# Design review: a minibinder for a DUF3874 domain-containing protein

The target is a DUF3874 domain-containing protein from Parabacteroides.

Target sequence: MKITPSFYRISAEEDVFNRYYHKPLPNESVKTYSAAEIYRRLKQKSPESMRNVSVQRLAQTLSAIGIERIHTRYGNLYRVVSYPSQ

Starting minibinder: NREKERKRRIVRELMERFREEVRREKTGREQKYAFYRLYNYLGRLGIKNLEEAAARAHKIVLEAIKRQGEDRPVLTDRNLDRIERIFLDAVDQ

Folding the sequences together gives this model.
Amino acid sequence: MKITPSFYRISAEEDVFNRYYHKPLPNESVKTYSAAEIYRRLKQKSPESMRNVSVQRLAQTLSAIGIERIHTRYGNLYRVVSYPSQ
Amino acid sequence: NREKERKRRIVRELMERFREEVRREKTGREQKYAFYRLYNYLGRLGIKNLEEAAARAHKIVLEAIKRQGEDRPVLTDRNLDRIERIFLDAVDQ
């Protein structure tokens, strides 16, 4: 079967995010980070791919792919799992 | 109906991408990371019980690694077909 991907336009920031983080599976130990914290790490790891990406745009992508957002008095945190050894 | 058919089509497209990544990867560790990317992409589809389906599929990946070690490719075509069935069944629910 030939692939005609309806998802072909997955954004650069989603691709980079997916290399370093994933959605939690049941019973996984999760960490919480702000969009800004995640953004800084992705920018450090893939500066060219993140060149035209803002923190706000990254946050929108995290919500669109179903990353759980926790509202705290200090801001919004996202529940993610990072890969071992970046 | 129409929306479920759309979701099934996207699942099949994502599975073809996953199969291609699995085929290129040299280790079970990299194949496991490809599975996590598949799980992330599926997150856009609004599949009920996606997390439980992913947990079942994840067990297939982890069992293959446990049996064969993380430093060689471990996922077979049968494993990939079972993973696809799990997610297609989830769409149908």

All structures and binding effects described here are computed predictions, not experimental observations.

## 1. Y33F, A54I and H58Y

In the binder's second helix, Y33 rests against target Y83 and P84. In its third, A54 grazes target L25 and H58 leans on it.

When Y33F, A54I and H58Y are introduced, the predicted complex is far weaker. The model cannot place this candidate reliably, so the starting sequence remains the working design. Enlarging both neighbors of target L25 may crowd it, although the lost Y33 hydroxyl could also matter.

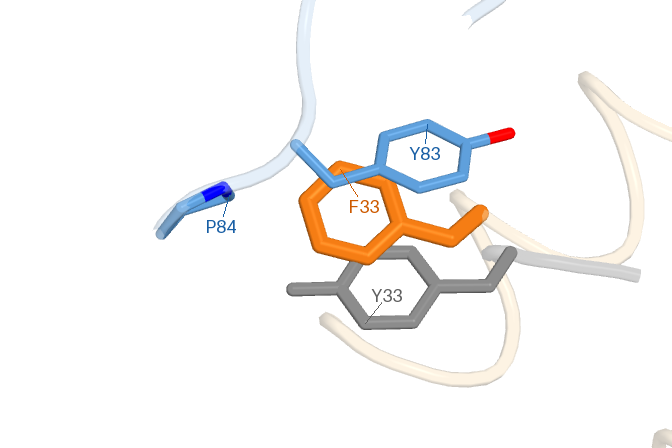
Binder mutation Y33F beside target Y83 and P84, with the old side chain gray, the new one orange and target residues blue. Dashes in these pictures mark polar contacts in a single prediction; only those that persist from model to model count as bonds in the text.

## 2. E16M and R44Y

Binder E16, in the first helix, has no lasting contact with the target. R44, in the second, forms a salt bridge with target E14 and lies against A64 and I65.

This pair is likely a major setback and is dropped. No dependable binding mode emerges. Arginine offers both a greasy stem and a charged tip, and tyrosine cannot replace that charge, which makes R44Y the more plausible cause.

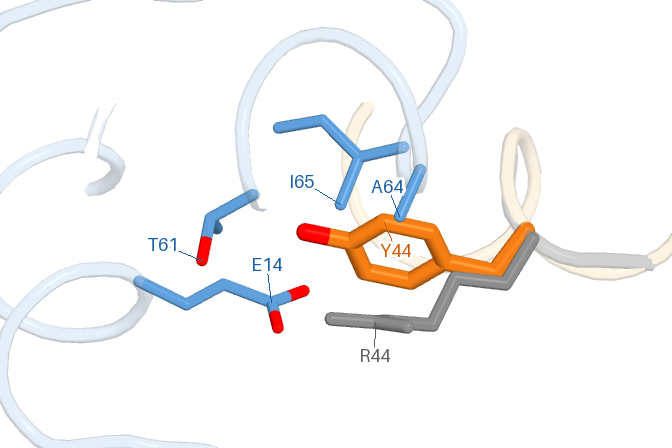
R44Y, overlaid on the earlier design's pose, with target E14, T61, A64 and I65.

## 3. R17M and Y39M

Binder R17, in the first helix, only brushes target F7 and I10. Y39, in the second, lies along target K23 and L25 and hydrogen-bonds to the P24 backbone.

By the model's reckoning, the R17M/Y39M variant is a much weaker binder than the working design. Its placement is uncertain, and it is set aside. Methionine can supply neither the ring nor the hydroxyl of Y39, a reasonable explanation, though R17M is not tested separately.

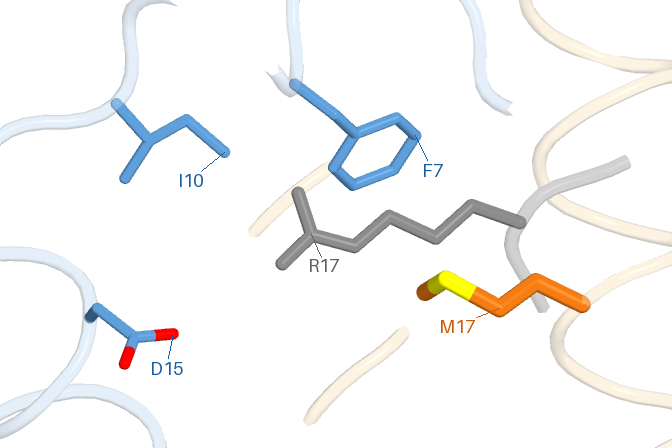
R17M with target F7, I10 and D15.

## 4. L14F and N40Y

Binder L14, in the first helix, touches target F7. N40, midway along the contact face of the second helix, nestles against target N18 and H22, hydrogen-bonding to N18 and to the backbone of Y21 and K23.

With L14F and N40Y in place, the modelled complex is far weaker, and neither is kept. The candidate has no trustworthy docked position. A small amide can both donate and accept hydrogen bonds in a tight space, and tyrosine is probably too bulky to do that job.

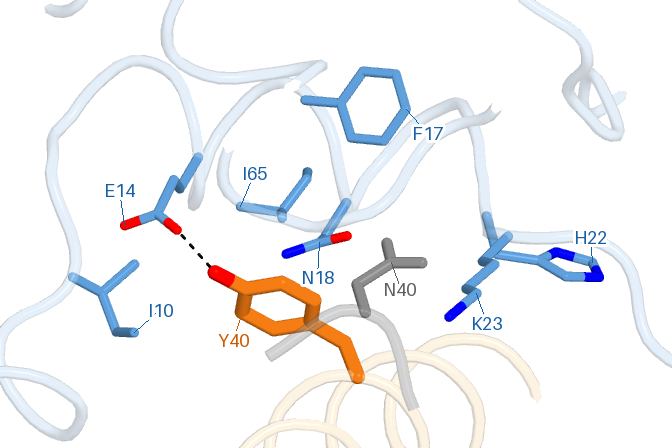
N40Y among target I10, E14, F17, N18, H22, K23 and I65.

## 5. I10Y, R37Y and Y41R

Binder I10, in the first helix, skims target S6. In the second helix, R37 contacts target N18 and Y41 contacts target I10.

The three mutations are likely an improvement, and this candidate becomes the working design. Binder Y10 now meets target F7, while binder L14 loses its contact there. Y37 covers target I10 and N18 and hydrogen-bonds to D15. R41 keeps the contact with target I10 and adds a hydrogen bond to the Y8 backbone. The gain plausibly comes from adding polar anchors while retaining nonpolar contact, but no single mutation can be credited.

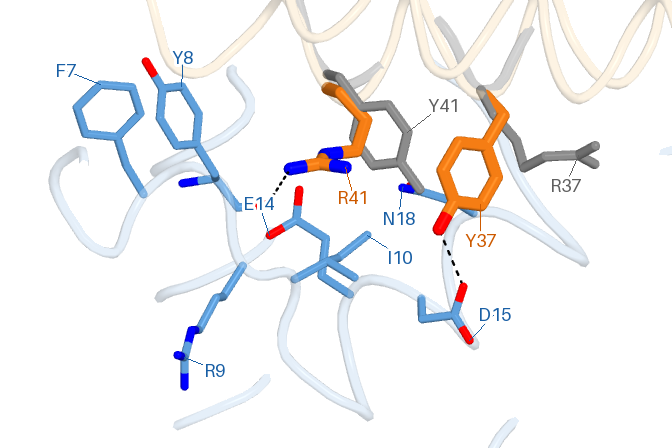
Y41R and R37Y with target F7, Y8, R9, I10, E14, D15 and N18.

## 6. F35D, Y37F and L50K

Binder F35, in the second helix, and L50, in the third, make only glancing contact with target L25 and K23, respectively. Y37 touches target I10 and N18 and bonds to D15.

The model rates this variant a far weaker binder than the working design, and it is discarded. It finds no convincing fit. Besides removing the Y37 hydroxyl, the mutations put charges at two hydrophobic positions that may help hold the binder's helices together.

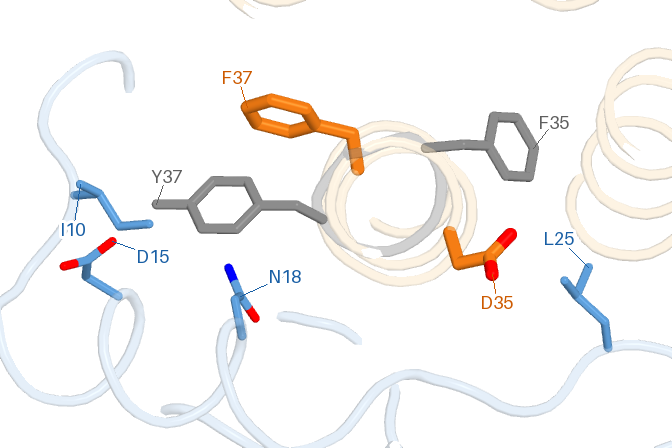
Y37F and F35D, superposed on the earlier design's pose, with target I10, D15, N18 and L25.

## 7. R9N and Y37F

Binder R9, in the first helix, lightly touches target Y8. Y37F again removes the hydroxyl that bonds to target D15.

When R9N and Y37F are introduced, the predicted complex is weaker, so the working design stands. N9 just reaches target M1 and I3. F37 retains target N18 but loses both D15 and I10. The hydroxyl may therefore hold the ring in position as well as supply a bond, though R9N could share the blame.

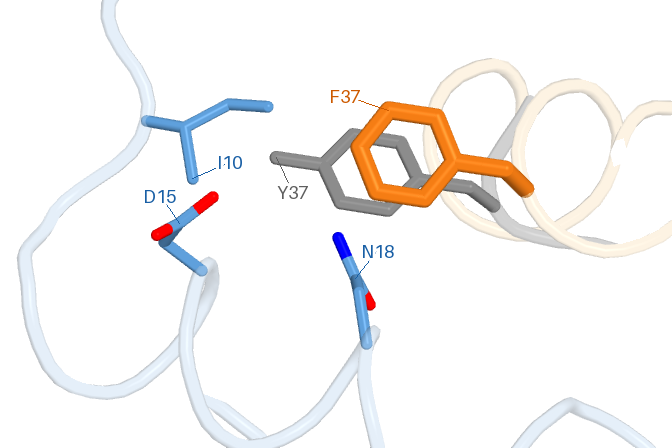
Y37F with target I10, D15 and N18.

## 8. Y39F and A55S

Binder Y39 lies over target K23 and L25 and bonds to the P24 backbone. A55, in the third helix, sits against target P26.

These small chemical changes are likely a large setback and are not adopted. F39 and S55 preserve the nonpolar contacts, but the bond to P24 disappears. Elsewhere, binder Y37 loses target I10 and binder R44 loses target A64. The Y39 hydroxyl may help align the whole helix, which would also fit the Y39M candidate, although a cost from polar S55 cannot be excluded.

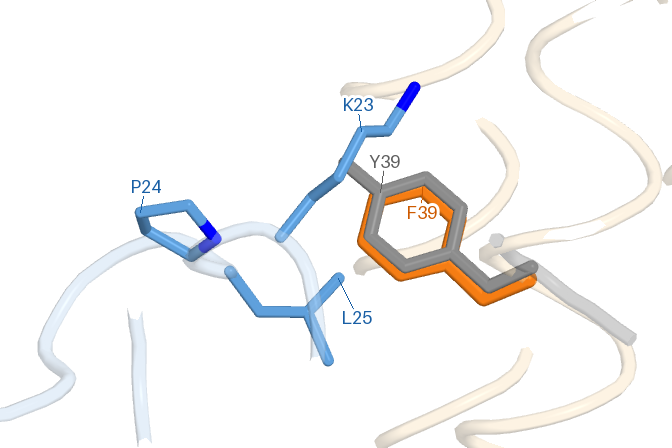
Y39F with target K23, P24 and L25.

## 9. Y37H and R41W

Binder Y37 and R41 both touch target I10, and they hydrogen-bond to target D15 and the Y8 backbone, respectively.

By the model's estimate, the Y37H/R41W variant binds more weakly than the working design, which is retained. H37 gives up the tyrosine's contacts and bonds to target Y83 instead. W41 still touches target I10 but loses the backbone bond. Aromatic character alone does not seem to replace well-placed polar groups.

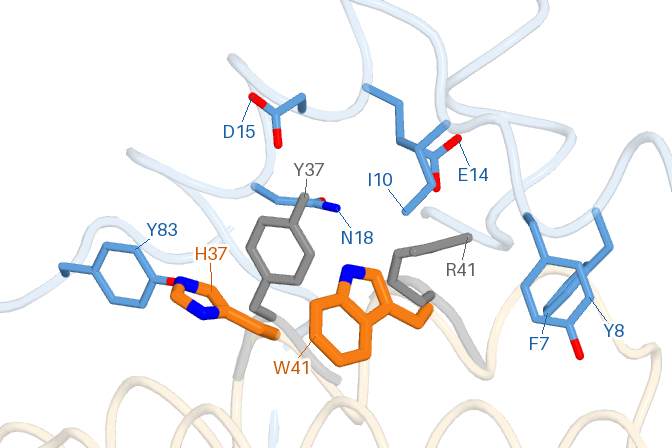
Y37H and R41W with target F7, Y8, I10, E14, D15, N18 and Y83.

## 10. R9Q and R41Y

Binder R9 grazes target Y8, while R41 bonds to that residue's backbone and touches target I10. R41Y restores the starting residue.

With both mutations, the computed complex is far weaker, and the candidate is dropped. Q9 makes no persistent contact. Y41 keeps target I10 but turns to I3, touching it and bonding to its backbone. Binder Y37 loses target I10 and D15, suggesting that R41 helps it sit properly. R9Q may also contribute.

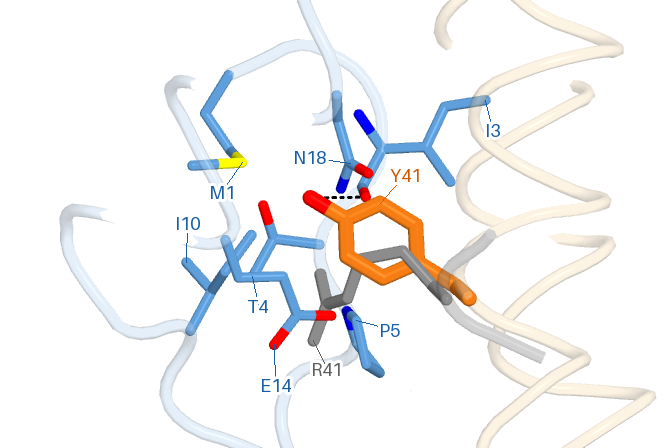
R41Y with target M1, I3, T4, P5, I10, E14 and N18.

## 11. Y10M, E13V and Y36S

In the binder's first helix, Y10 contacts target F7 and E13 contacts target Y8. In the second, Y36 fits against target H22, L25 and Y83.

This combination is likely a severe setback and is not carried forward. The model settles on no reliable arrangement. Serine leaves most of the space of Y36 empty, a probable cost, while the other mutations alter the contacts with target F7 and Y8.

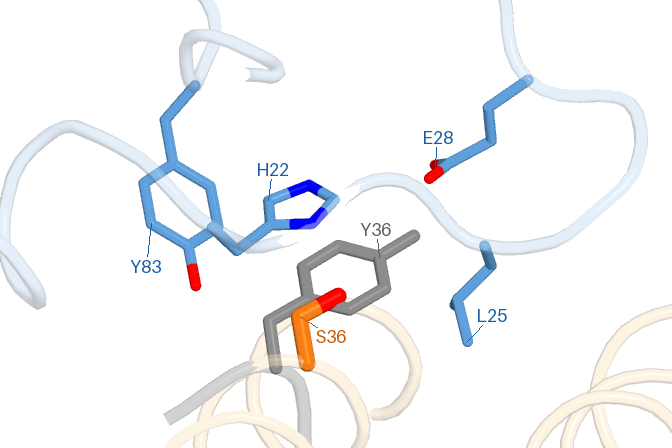
Y36S with target H22, L25, E28 and Y83.

## 12. Y37L and R44I

Binder Y37 touches target I10 and N18 and bonds to D15. R44 pairs with target E14 and rests on A64 and I65.

The model judges the Y37L/R44I variant a much weaker binder, leaving the working design unchanged. L37 keeps only target N18, and I44 hardly reaches A64 and I65. Binder Y33 also loses target P84, and binder R41 loses target I10. These shorter, nonpolar side chains cannot engage target E14 and D15, which probably explains much of the loss.

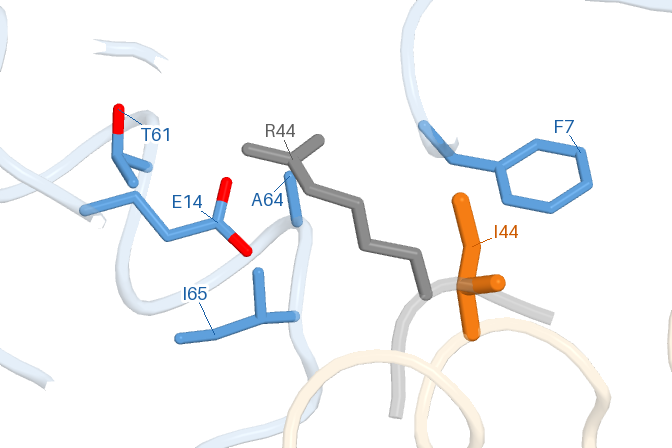
R44I with target F7, E14, T61, A64 and I65.

## 13. Y36N and N40L

Binder Y36 contacts target H22, L25 and Y83. One turn along, N40 bonds to target N18 and the backbone of Y21 and K23.

When Y36N and N40L are introduced, the predicted complex is far weaker, and both are rejected. No credible docking results. Leucine is close to asparagine in size but cannot make its hydrogen bonds, and N36 lacks the ring's broad surface. Either change could be enough.

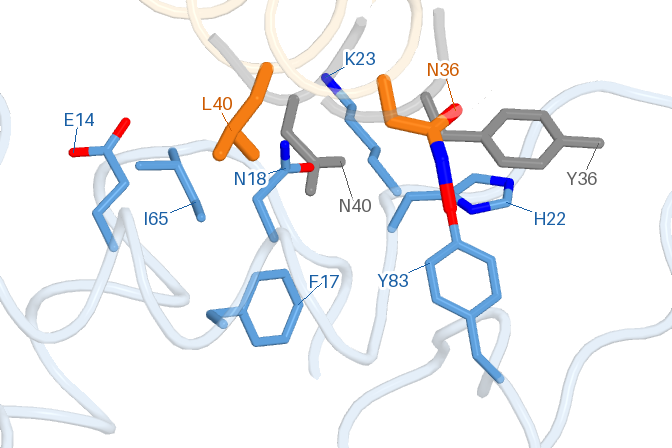
N40L and Y36N with target E14, F17, N18, H22, K23, I65 and Y83.

## 14. H58A and N79D

Binder H58 leans on target L25 from the third helix. N79, in the fourth, has no regular target contact.

The pair is likely an improvement, and both mutations join the working design. A58 only skims target L25, D79 stays off the interface, and binder E51 gains a contact with target P26. A smaller residue at 58 may let the third helix settle against this target loop, consistent with the H58Y candidate. An indirect effect of N79D remains possible.

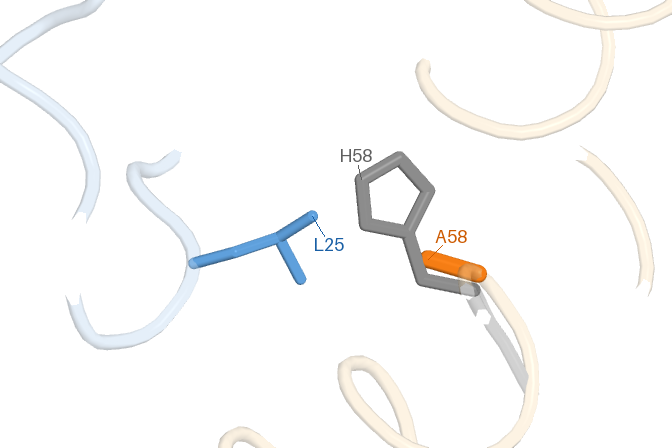
H58A beside target L25.

## 15. Y10I, R12E and R44Y

Binder Y10 now touches target F7 and Y8, while nearby R12 has no consistent partner on the target. R44 bridges to target E14 and contacts A64 and I65.

By the model's reckoning, this variant is a far weaker binder than the working design, and it is abandoned. Its position on the target is unresolved. Losing the E14 salt bridge is common to every candidate mutated at 44, making it a likely cause, though removing the Y10 ring may add to the damage.

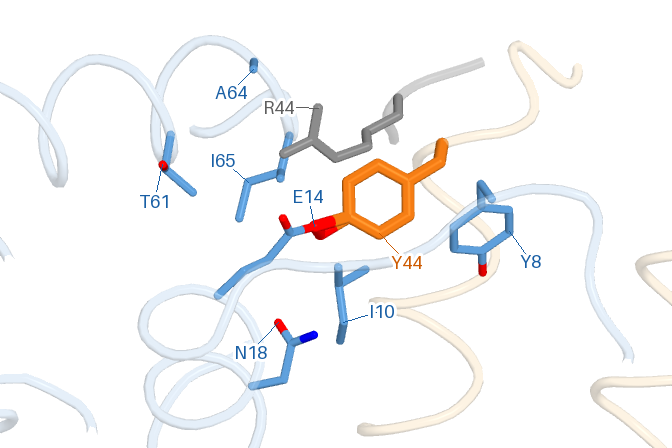
R44Y with target Y8, I10, E14, N18, T61, A64 and I65.

## 16. L14M and N49G

Neither binder L14, in the first helix, nor N49, in the loop before the third, maintains a target contact in the working design.

With L14M and N49G introduced, the predicted complex is tighter, and both are carried forward. M14 brushes target Y8, and G49 remains out of contact. So small a change in contacts does not explain the gain. Glycine might ease the binder's turn, but that is conjecture.

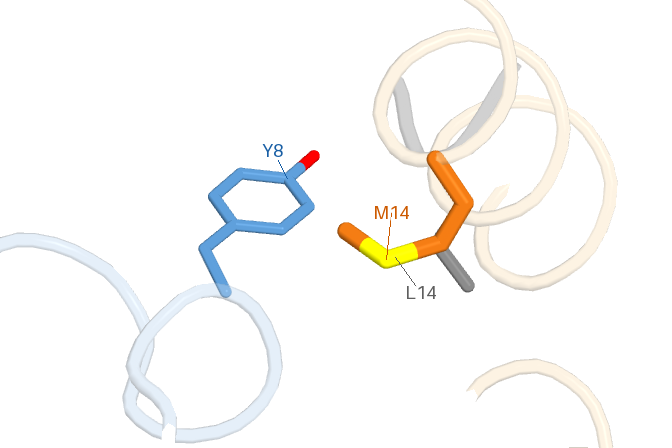
L14M beside target Y8.

## 17. R9K, R41E and A58V

Binder R9 now rests against target Y8. R41 bonds to the Y8 backbone and touches target I10, and A58 grazes target L25.

Together these mutations are likely a major setback, and none is kept. The model cannot dock the candidate with any certainty. Glutamate cannot donate arginine's hydrogen bond and brings negative charge near target E14. Valine also restores some bulk at 58, so the cause is not isolated.

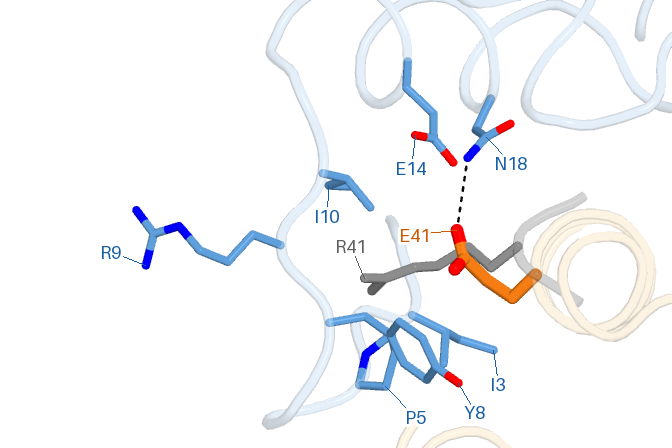
R41E with target I3, P5, Y8, R9, I10, E14 and N18.

## The resulting design

Candidate 16 is the best overall, carrying I10Y, L14M, R37Y, Y41R, N49G, H58A and N79D. It is predicted to bind far better than the starting design, and its interface is modelled with confidence.

Final sequence: NREKERKRRYVREMMERFREEVRREKTGREQKYAFYYLYNRLGRLGIKGLEEAAARAAKIVLEAIKRQGEDRPVLTDRDLDRIERIFLDAVDQ

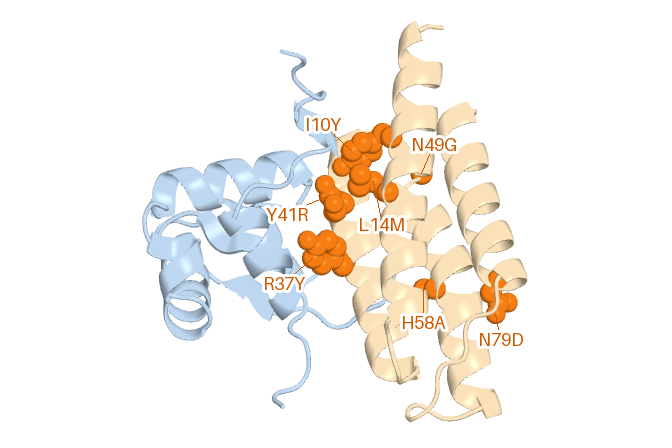
The whole final complex, with the target pale blue, the binder pale orange and side chains that differ from the start shown as orange spheres.

## What this target wants

The predictions favor an interface carried by the binder's second helix. They favor a large ring at Y36 against target H22, L25 and Y83, and a compact amide at N40 for target N18 and the Y21 and K23 backbone. Tyrosine suits binder positions 37 and 39, where it combines nonpolar contact with hydrogen bonds to target D15 and the P24 backbone. Arginine suits 41 and 44, reaching the target's Y8 backbone and E14 while touching its I10, A64 and I65.

At the edges, binder Y10 meets target F7 and Y8, supported at Y8 by binder R9 and E13, and binder Y33 meets target Y83. Binder E51 and A55 flank target P26, with E51 also forming a salt bridge to target K23. Alanine is the favored residue of those tried at binder position 58.

Every candidate changes several residues, so these preferences are inferences. The predictions argue against removing the hydroxyls at binder positions 37 and 39, shrinking Y36, replacing N40, giving up either arginine at 41 or 44, or adding bulk beside target L25.